# The interface between a minibinder and an FAD-binding domain

The surface covered by the binder runs from a patch of β-strands, across loops rich in proline, to an aromatic stretch at the end of the target chain. It belongs to the FR-type FAD-binding domain of human NADH-cytochrome b5 reductase-like protein, and the binder is a helical miniprotein of 91 residues.

Target sequence: ETFVAFCIIAMDRLTKDTYRVRFALPGNSQLGLRPGQHLILRGIVDDLEIQRAYTPISPANAEGYFEVLIKCYQMGLMSRYVESWRVGDTAFWRGPFGDFFYK

Starting binder sequence: SKLEKLKEEIKEEFKKAKKLTKEEAAAVFKEMALKLLKVAKEEGGDAEEFKVFKKLLKEAGGDPDLTLRYAMAIIQTMLGEDDDFNSLFAN

All structures and binding effects described here are predicted by computation, and none has been measured. Each design adds a few swaps to the reference, the best binder so far, and is compared with it.

## The strands and the proline-rich loops

The first design, K22N+V52Y+L56V, is neither favored nor disfavored by the calculation. On binder helix 3, the larger Tyr52 keeps target Leu14 and trades Thr15 for Leu69, which the binder's shortened Val56 no longer holds. One side chain may be compensating for the other. Binder Asn22 only grazes the target, and the starting design remains the reference.

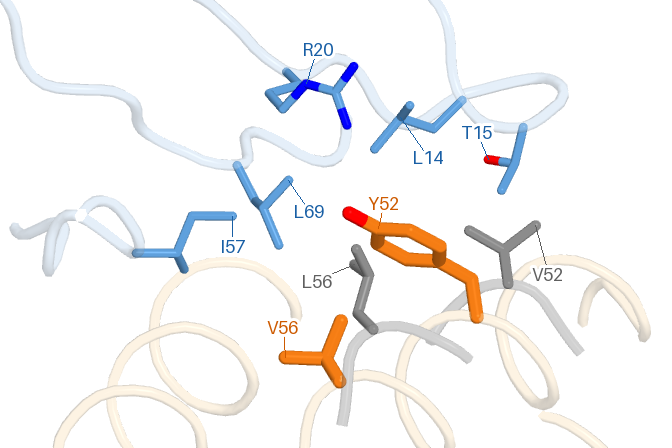
V52Y and L56V beside target Leu14, Thr15 and Leu69, with old side chains in gray, new ones in orange and target residues in blue. Only one of the repeated predictions is pictured each time, with dashes for its possible hydrogen bonds; the text counts only contacts that most of the models share.

R69M+E81D also comes out level with the reference. On binder helix 4, Arg69 hydrogen-bonds to the backbone of target Leu33. Methionine cannot make that bond, but it stays against target Pro35 and exchanges Ala60 for Pro56, so nonpolar contact may suffice. Binder Asp81 rests on target Tyr73, as the glutamate does.

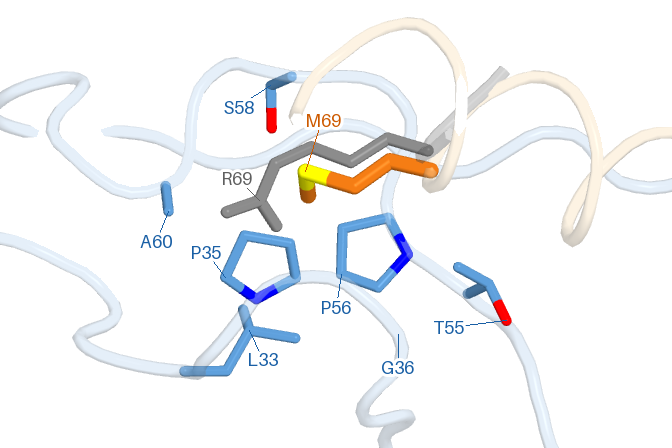
R69M among target Leu33, Pro35, Pro56 and Ala60.

The calculation is similarly indifferent to L66Q+L68A. Binder position 66 gives up target Pro59 for a hydrogen bond to the Ile57 backbone, while the binder's smaller Ala68 keeps target Phe101 but loses Pro35. Neither of these helix 4 leucines appears indispensable.

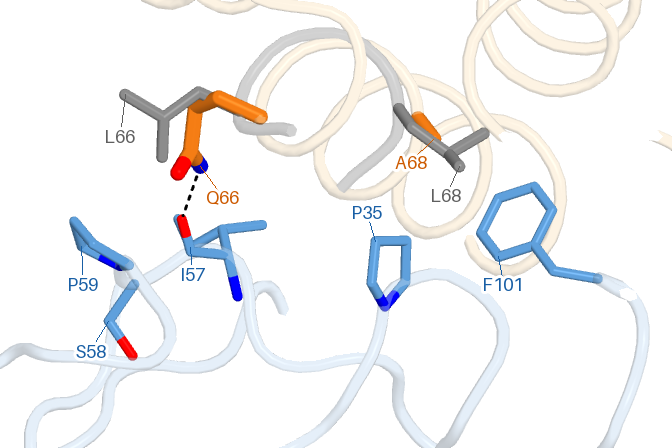
L66Q and L68A with target Pro35, Ile57, Pro59 and Phe101.

V52H+F89Y is strongly disfavored. Binder His52 gains a hydrogen bond to the backbone of target Leu14 but leaves Thr15. On binder helix 5, Tyr89 retains the phenylalanine's neighbors, target His38, Ala53 and Phe100. Both swaps add polar groups where nonpolar side chains sat, which could carry a desolvation cost, but the contacts neither explain so large an effect nor single out one swap.

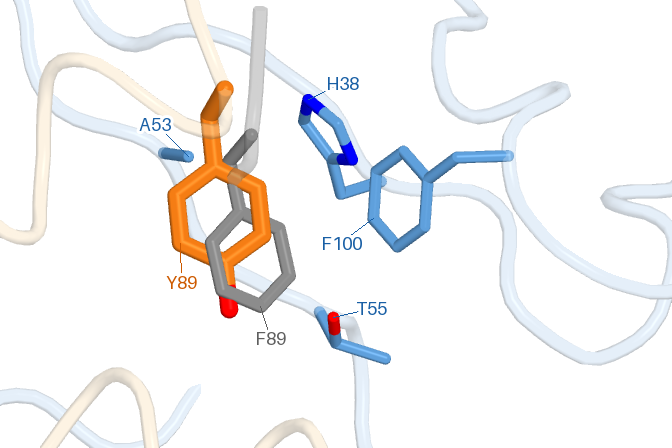
F89Y near target His38, Ala53, Thr55 and Phe100.

With D65N+E81D, the calculation again favors the reference. Both new side chains keep their partners, target Pro35 and Tyr73 respectively. Binder Arg69, however, shifts from target Pro35 and Ala60 toward Pro56 and Ile57. The negative charge of binder Asp65, one helical turn away, may help to position this arginine.

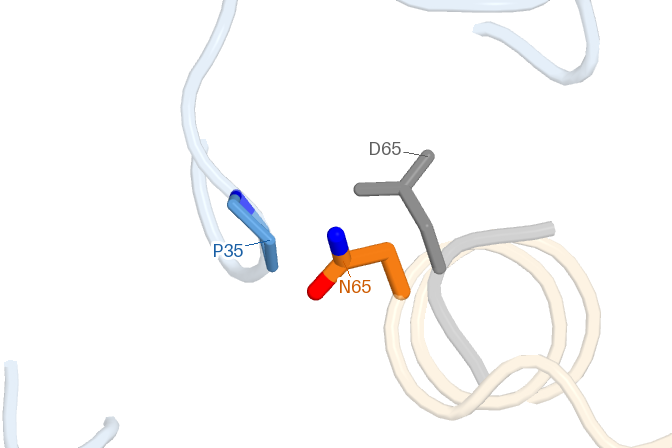
D65N next to target Pro35.

## The rim of the interface

T21S+K22V+N91Q is slightly favored and becomes the reference. At the start of binder helix 2, Val22 settles against target Pro35, which the lysine only brushes, and a compact nonpolar side chain plausibly suits the proline ring. Binder Ser21 still has no stable partner, and Gln91 stays loosely near target Ile40, Arg94 and Phe97. All three swaps carry forward, with their contributions unresolved.

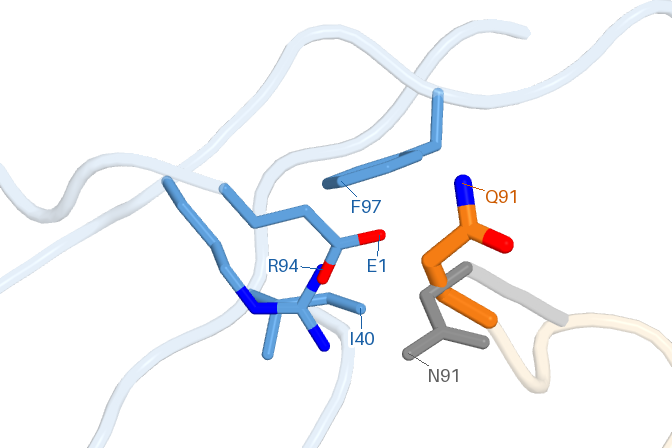
N91Q near target Ile40, Arg94 and Phe97.

E48L+Y70I makes no appreciable difference and is not retained. Binder Leu48 lies against target Thr15 more firmly than the glutamate, and binder Ile70 preserves the tyrosine's contact with target Ile57. Elsewhere, gains at target Tyr102 and Lys103 accompany losses from Asp99 through Phe101, suggesting a roughly even exchange along the target's tail.

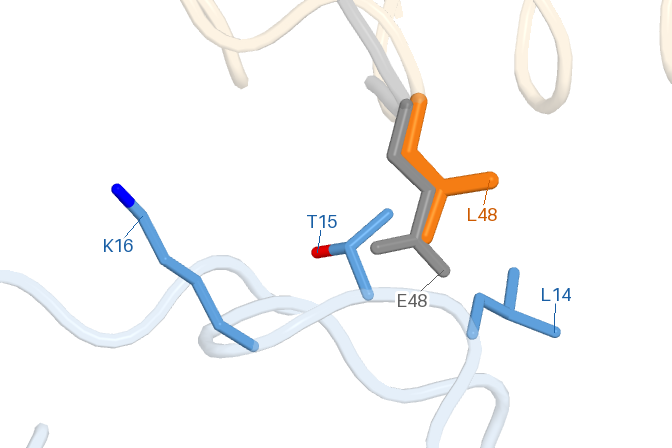
E48L beside target Leu14, Thr15 and Lys16.

The calculation disfavors A73L+Q91W. Both larger side chains make new contacts: binder Leu73 with target Thr55 and Ile57, and binder Trp91 with target Ile40 and Gln51, while its backbone bonds to Arg94. Meanwhile, binder Lys18 loses its salt bridge to target Asp99 and its backbone bond to Phe100. The extra bulk may alter how the binder sits, outweighing the local gains.

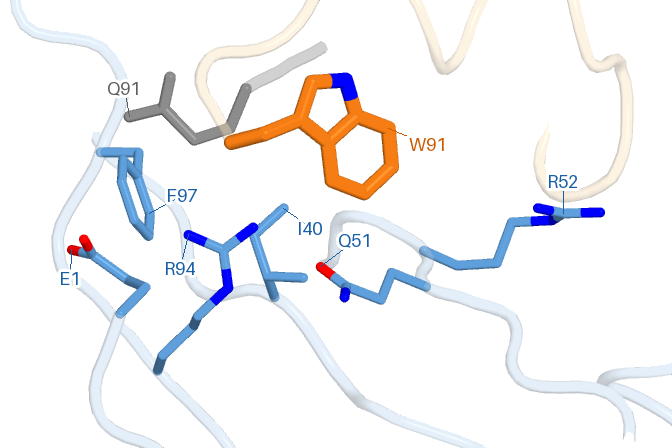
Q91W among target Ile40, Gln51, Arg94 and Phe97.

## The central helix and its flanking loops

Y70R+E81D is favored by a small margin, and both swaps enter the reference. On binder helix 4, Arg70 stays against target Ile57 and adds a hydrogen bond to its backbone, a dual role suited to arginine's long stem and polar tip. Binder Asp81 keeps target Tyr73. Because E81D also occurs in a neutral and a disfavored design, Arg70 is the likelier contributor, although it is not tested alone.

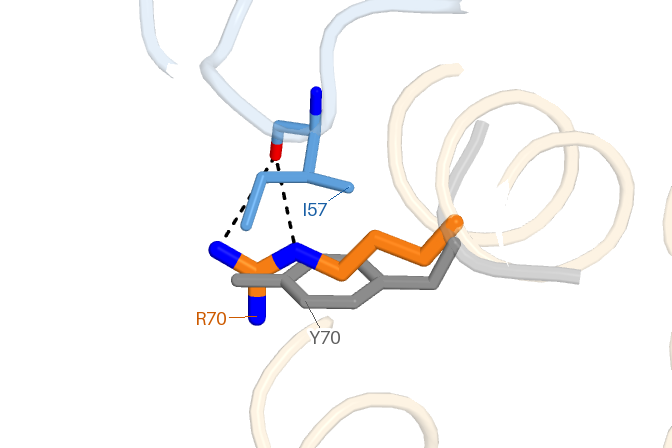
Y70R alongside target Ile57.

R69W+Q76I leaves the prediction essentially unchanged and is set aside. Binder Trp69 spreads over target Leu33 through Gly36, as well as Thr55, Pro56 and Ala60, and bonds to the Gln37 backbone. Binder Ile76, in contrast, forfeits the glutamine's hydrogen bonds to target Thr55. A gain at one position may mask a loss at the other.

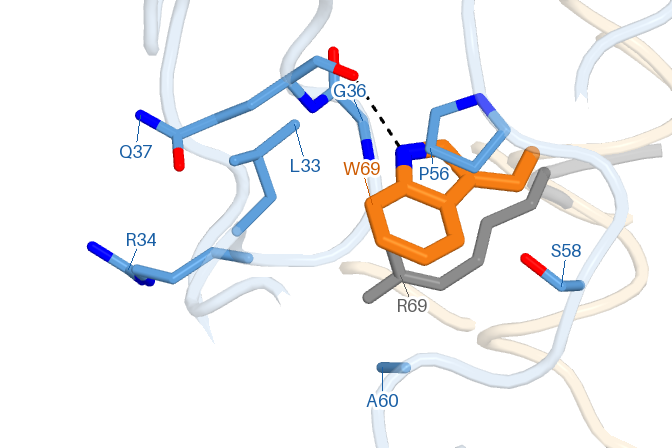
R69W with target Leu33, Arg34, Gly36, Gln37, Pro56 and Ala60.

F14Y+Q76K is disfavored by the calculation. Binder Lys76 bonds to the backbone of target Ala53, abandoning Tyr54 and Thr55. Glutamine can both donate and accept hydrogen bonds, whereas lysine only donates and brings a charge that may be costly to bury. On binder helix 1, Tyr14 also loses target Phe100, so either swap could be responsible.

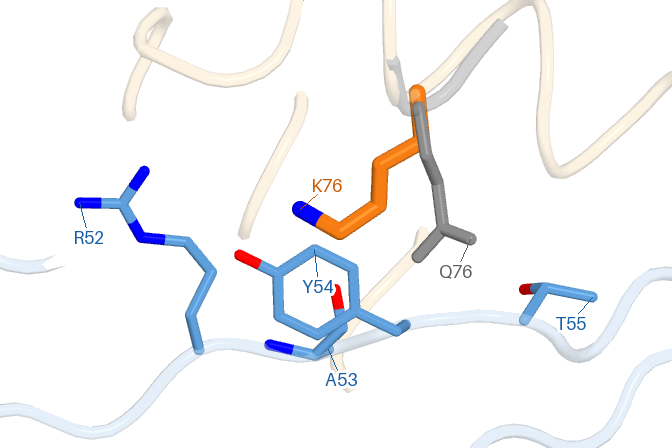
Q76K beside target Arg52, Ala53, Tyr54 and Thr55.

The calculation favors K19G+T77A, which becomes the reference. Binder Lys19 has no lasting target contact, but Gly19 and its neighbor Leu20 both form backbone hydrogen bonds with the backbone of target Phe101. Glycine's conformational freedom may permit this pairing. On binder helix 4, Ala77 gives up target Lys71 but keeps its backbone bond to Tyr73, which binder Met78 now bonds to as well. The benefit cannot be divided between the swaps.

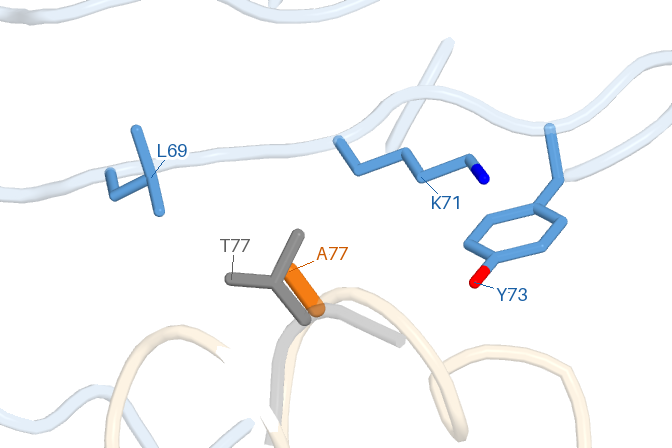
T77A near target Leu69, Lys71 and Tyr73.

## The strand patch and the ends of the chains

G19W+E49H+F53V is disfavored. With Trp19, the binder loop loses its backbone pairing with target Phe101, consistent with a role for glycine. On binder helix 3, His49 removes a likely repulsion from target Asp17 but also the salt bridge to Lys71, and binder Val53 falls short of target Thr18 and Leu69. Any of these losses could matter.

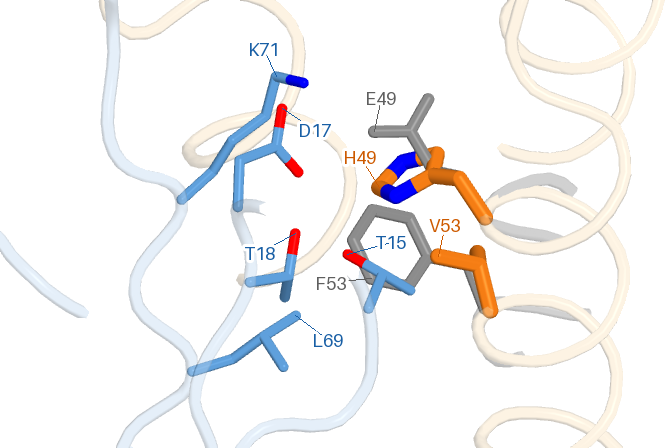
E49H and F53V facing target Asp17, Thr18, Leu69 and Lys71.

For F14M+V52Y, the calculation leans slightly toward the reference. Binder Met14 loses an already marginal contact with target Phe100. Binder Tyr52 keeps target Leu14 and bonds to Arg20 but leaves Thr15, while binder Leu56 loses target Leu69. Together with the earlier neutral result, this suggests that tyrosine can fit at position 52 without offering an evident advantage.

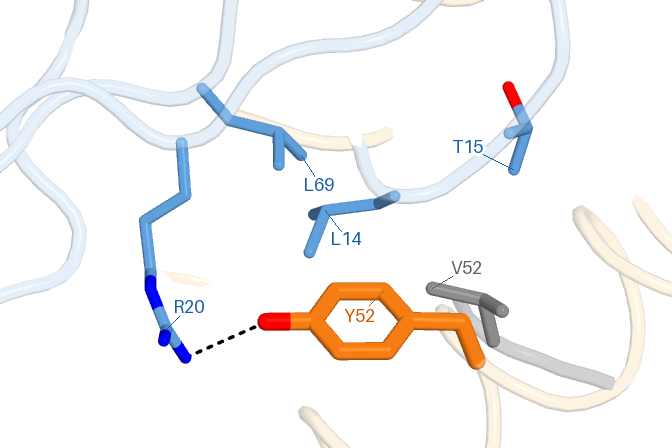
V52Y among target Leu14, Thr15, Arg20 and Leu69.

E49D+N86Y+Q91N is disfavored relative to the reference. Binder Asp49 keeps the salt bridge to target Lys71 and stays close to Asp17. Binder Tyr86 extends from target Arg52 to Ala53, and binder Asn91 keeps target Phe97 while trading Ile40 for a backbone bond to Arg94. These changes offer no clear explanation. The cost may lie elsewhere, as binder Phe89 loses target Phe100 and binder Leu20 loses its bond to target Phe101.

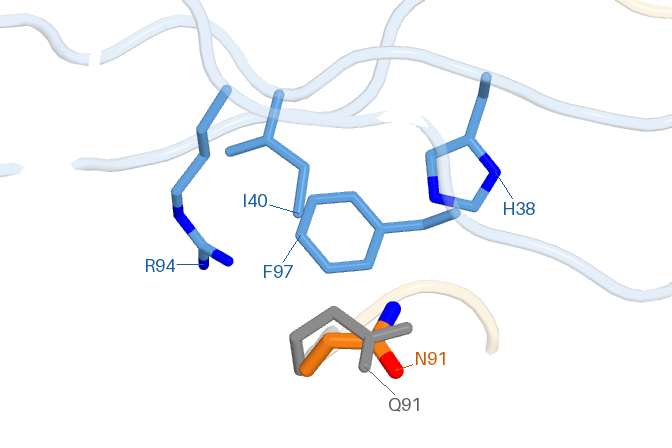
Q91N near target His38, Ile40, Arg94 and Phe97.

## The interface as a whole

The best design overall combines K19G+T21S+K22V+Y70R+T77A+E81D+N91Q. It is strongly favored over the starting binder by the calculation, and its interface is predicted with confidence.

Final binder sequence: SKLEKLKEEIKEEFKKAKGLSVEEAAAVFKEMALKLLKVAKEEGGDAEEFKVFKKLLKEAGGDPDLTLRRAMAIIQAMLGDDDDFNSLFAQ

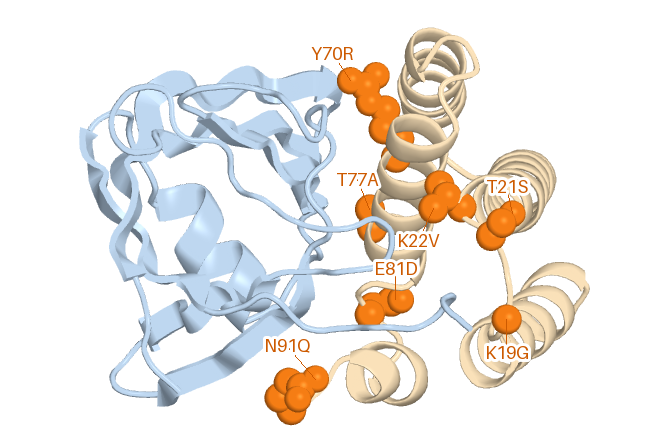
The final complex, with the target in pale blue, the binder in pale orange and the side chains that differ from the start as orange spheres.

The predictions favor a binder whose central helix hydrogen-bonds to the target's backbone: Arg69 to target Leu33, Arg70 to target Ile57 and Gln76 to target Thr55. Position 69 also accommodates methionine or tryptophan in the combinations tried. Small binder residues at 73 and 77 accompany the best result, as does Gly80, whose backbone meets target Arg52 and Tyr73.

Around this helix, the favored contacts are largely nonpolar. Binder Val52, Phe53 and Leu56 cover the strands near target Leu14 and Leu69, flanked by acidic binder residues at 46 and 49 that pair with target Lys16 and Lys71. Binder Phe89 lies against target His38, Ala53 and Phe100, and binder Val22 against target Pro35. Target Phe101 is enclosed by binder Leu20, Phe29, Leu68 and Met72, while a flexible loop with glycine at 19 pairs with its backbone.

The predictions disfavor designs that combine polar rings at binder positions 52 and 89, add bulk at 73 and 91, neutralize Asp65, put lysine at 76, or disrupt the glycine loop along with the strand contacts. Each caution rests on swaps made together, and added contact alone does not ensure better predicted binding.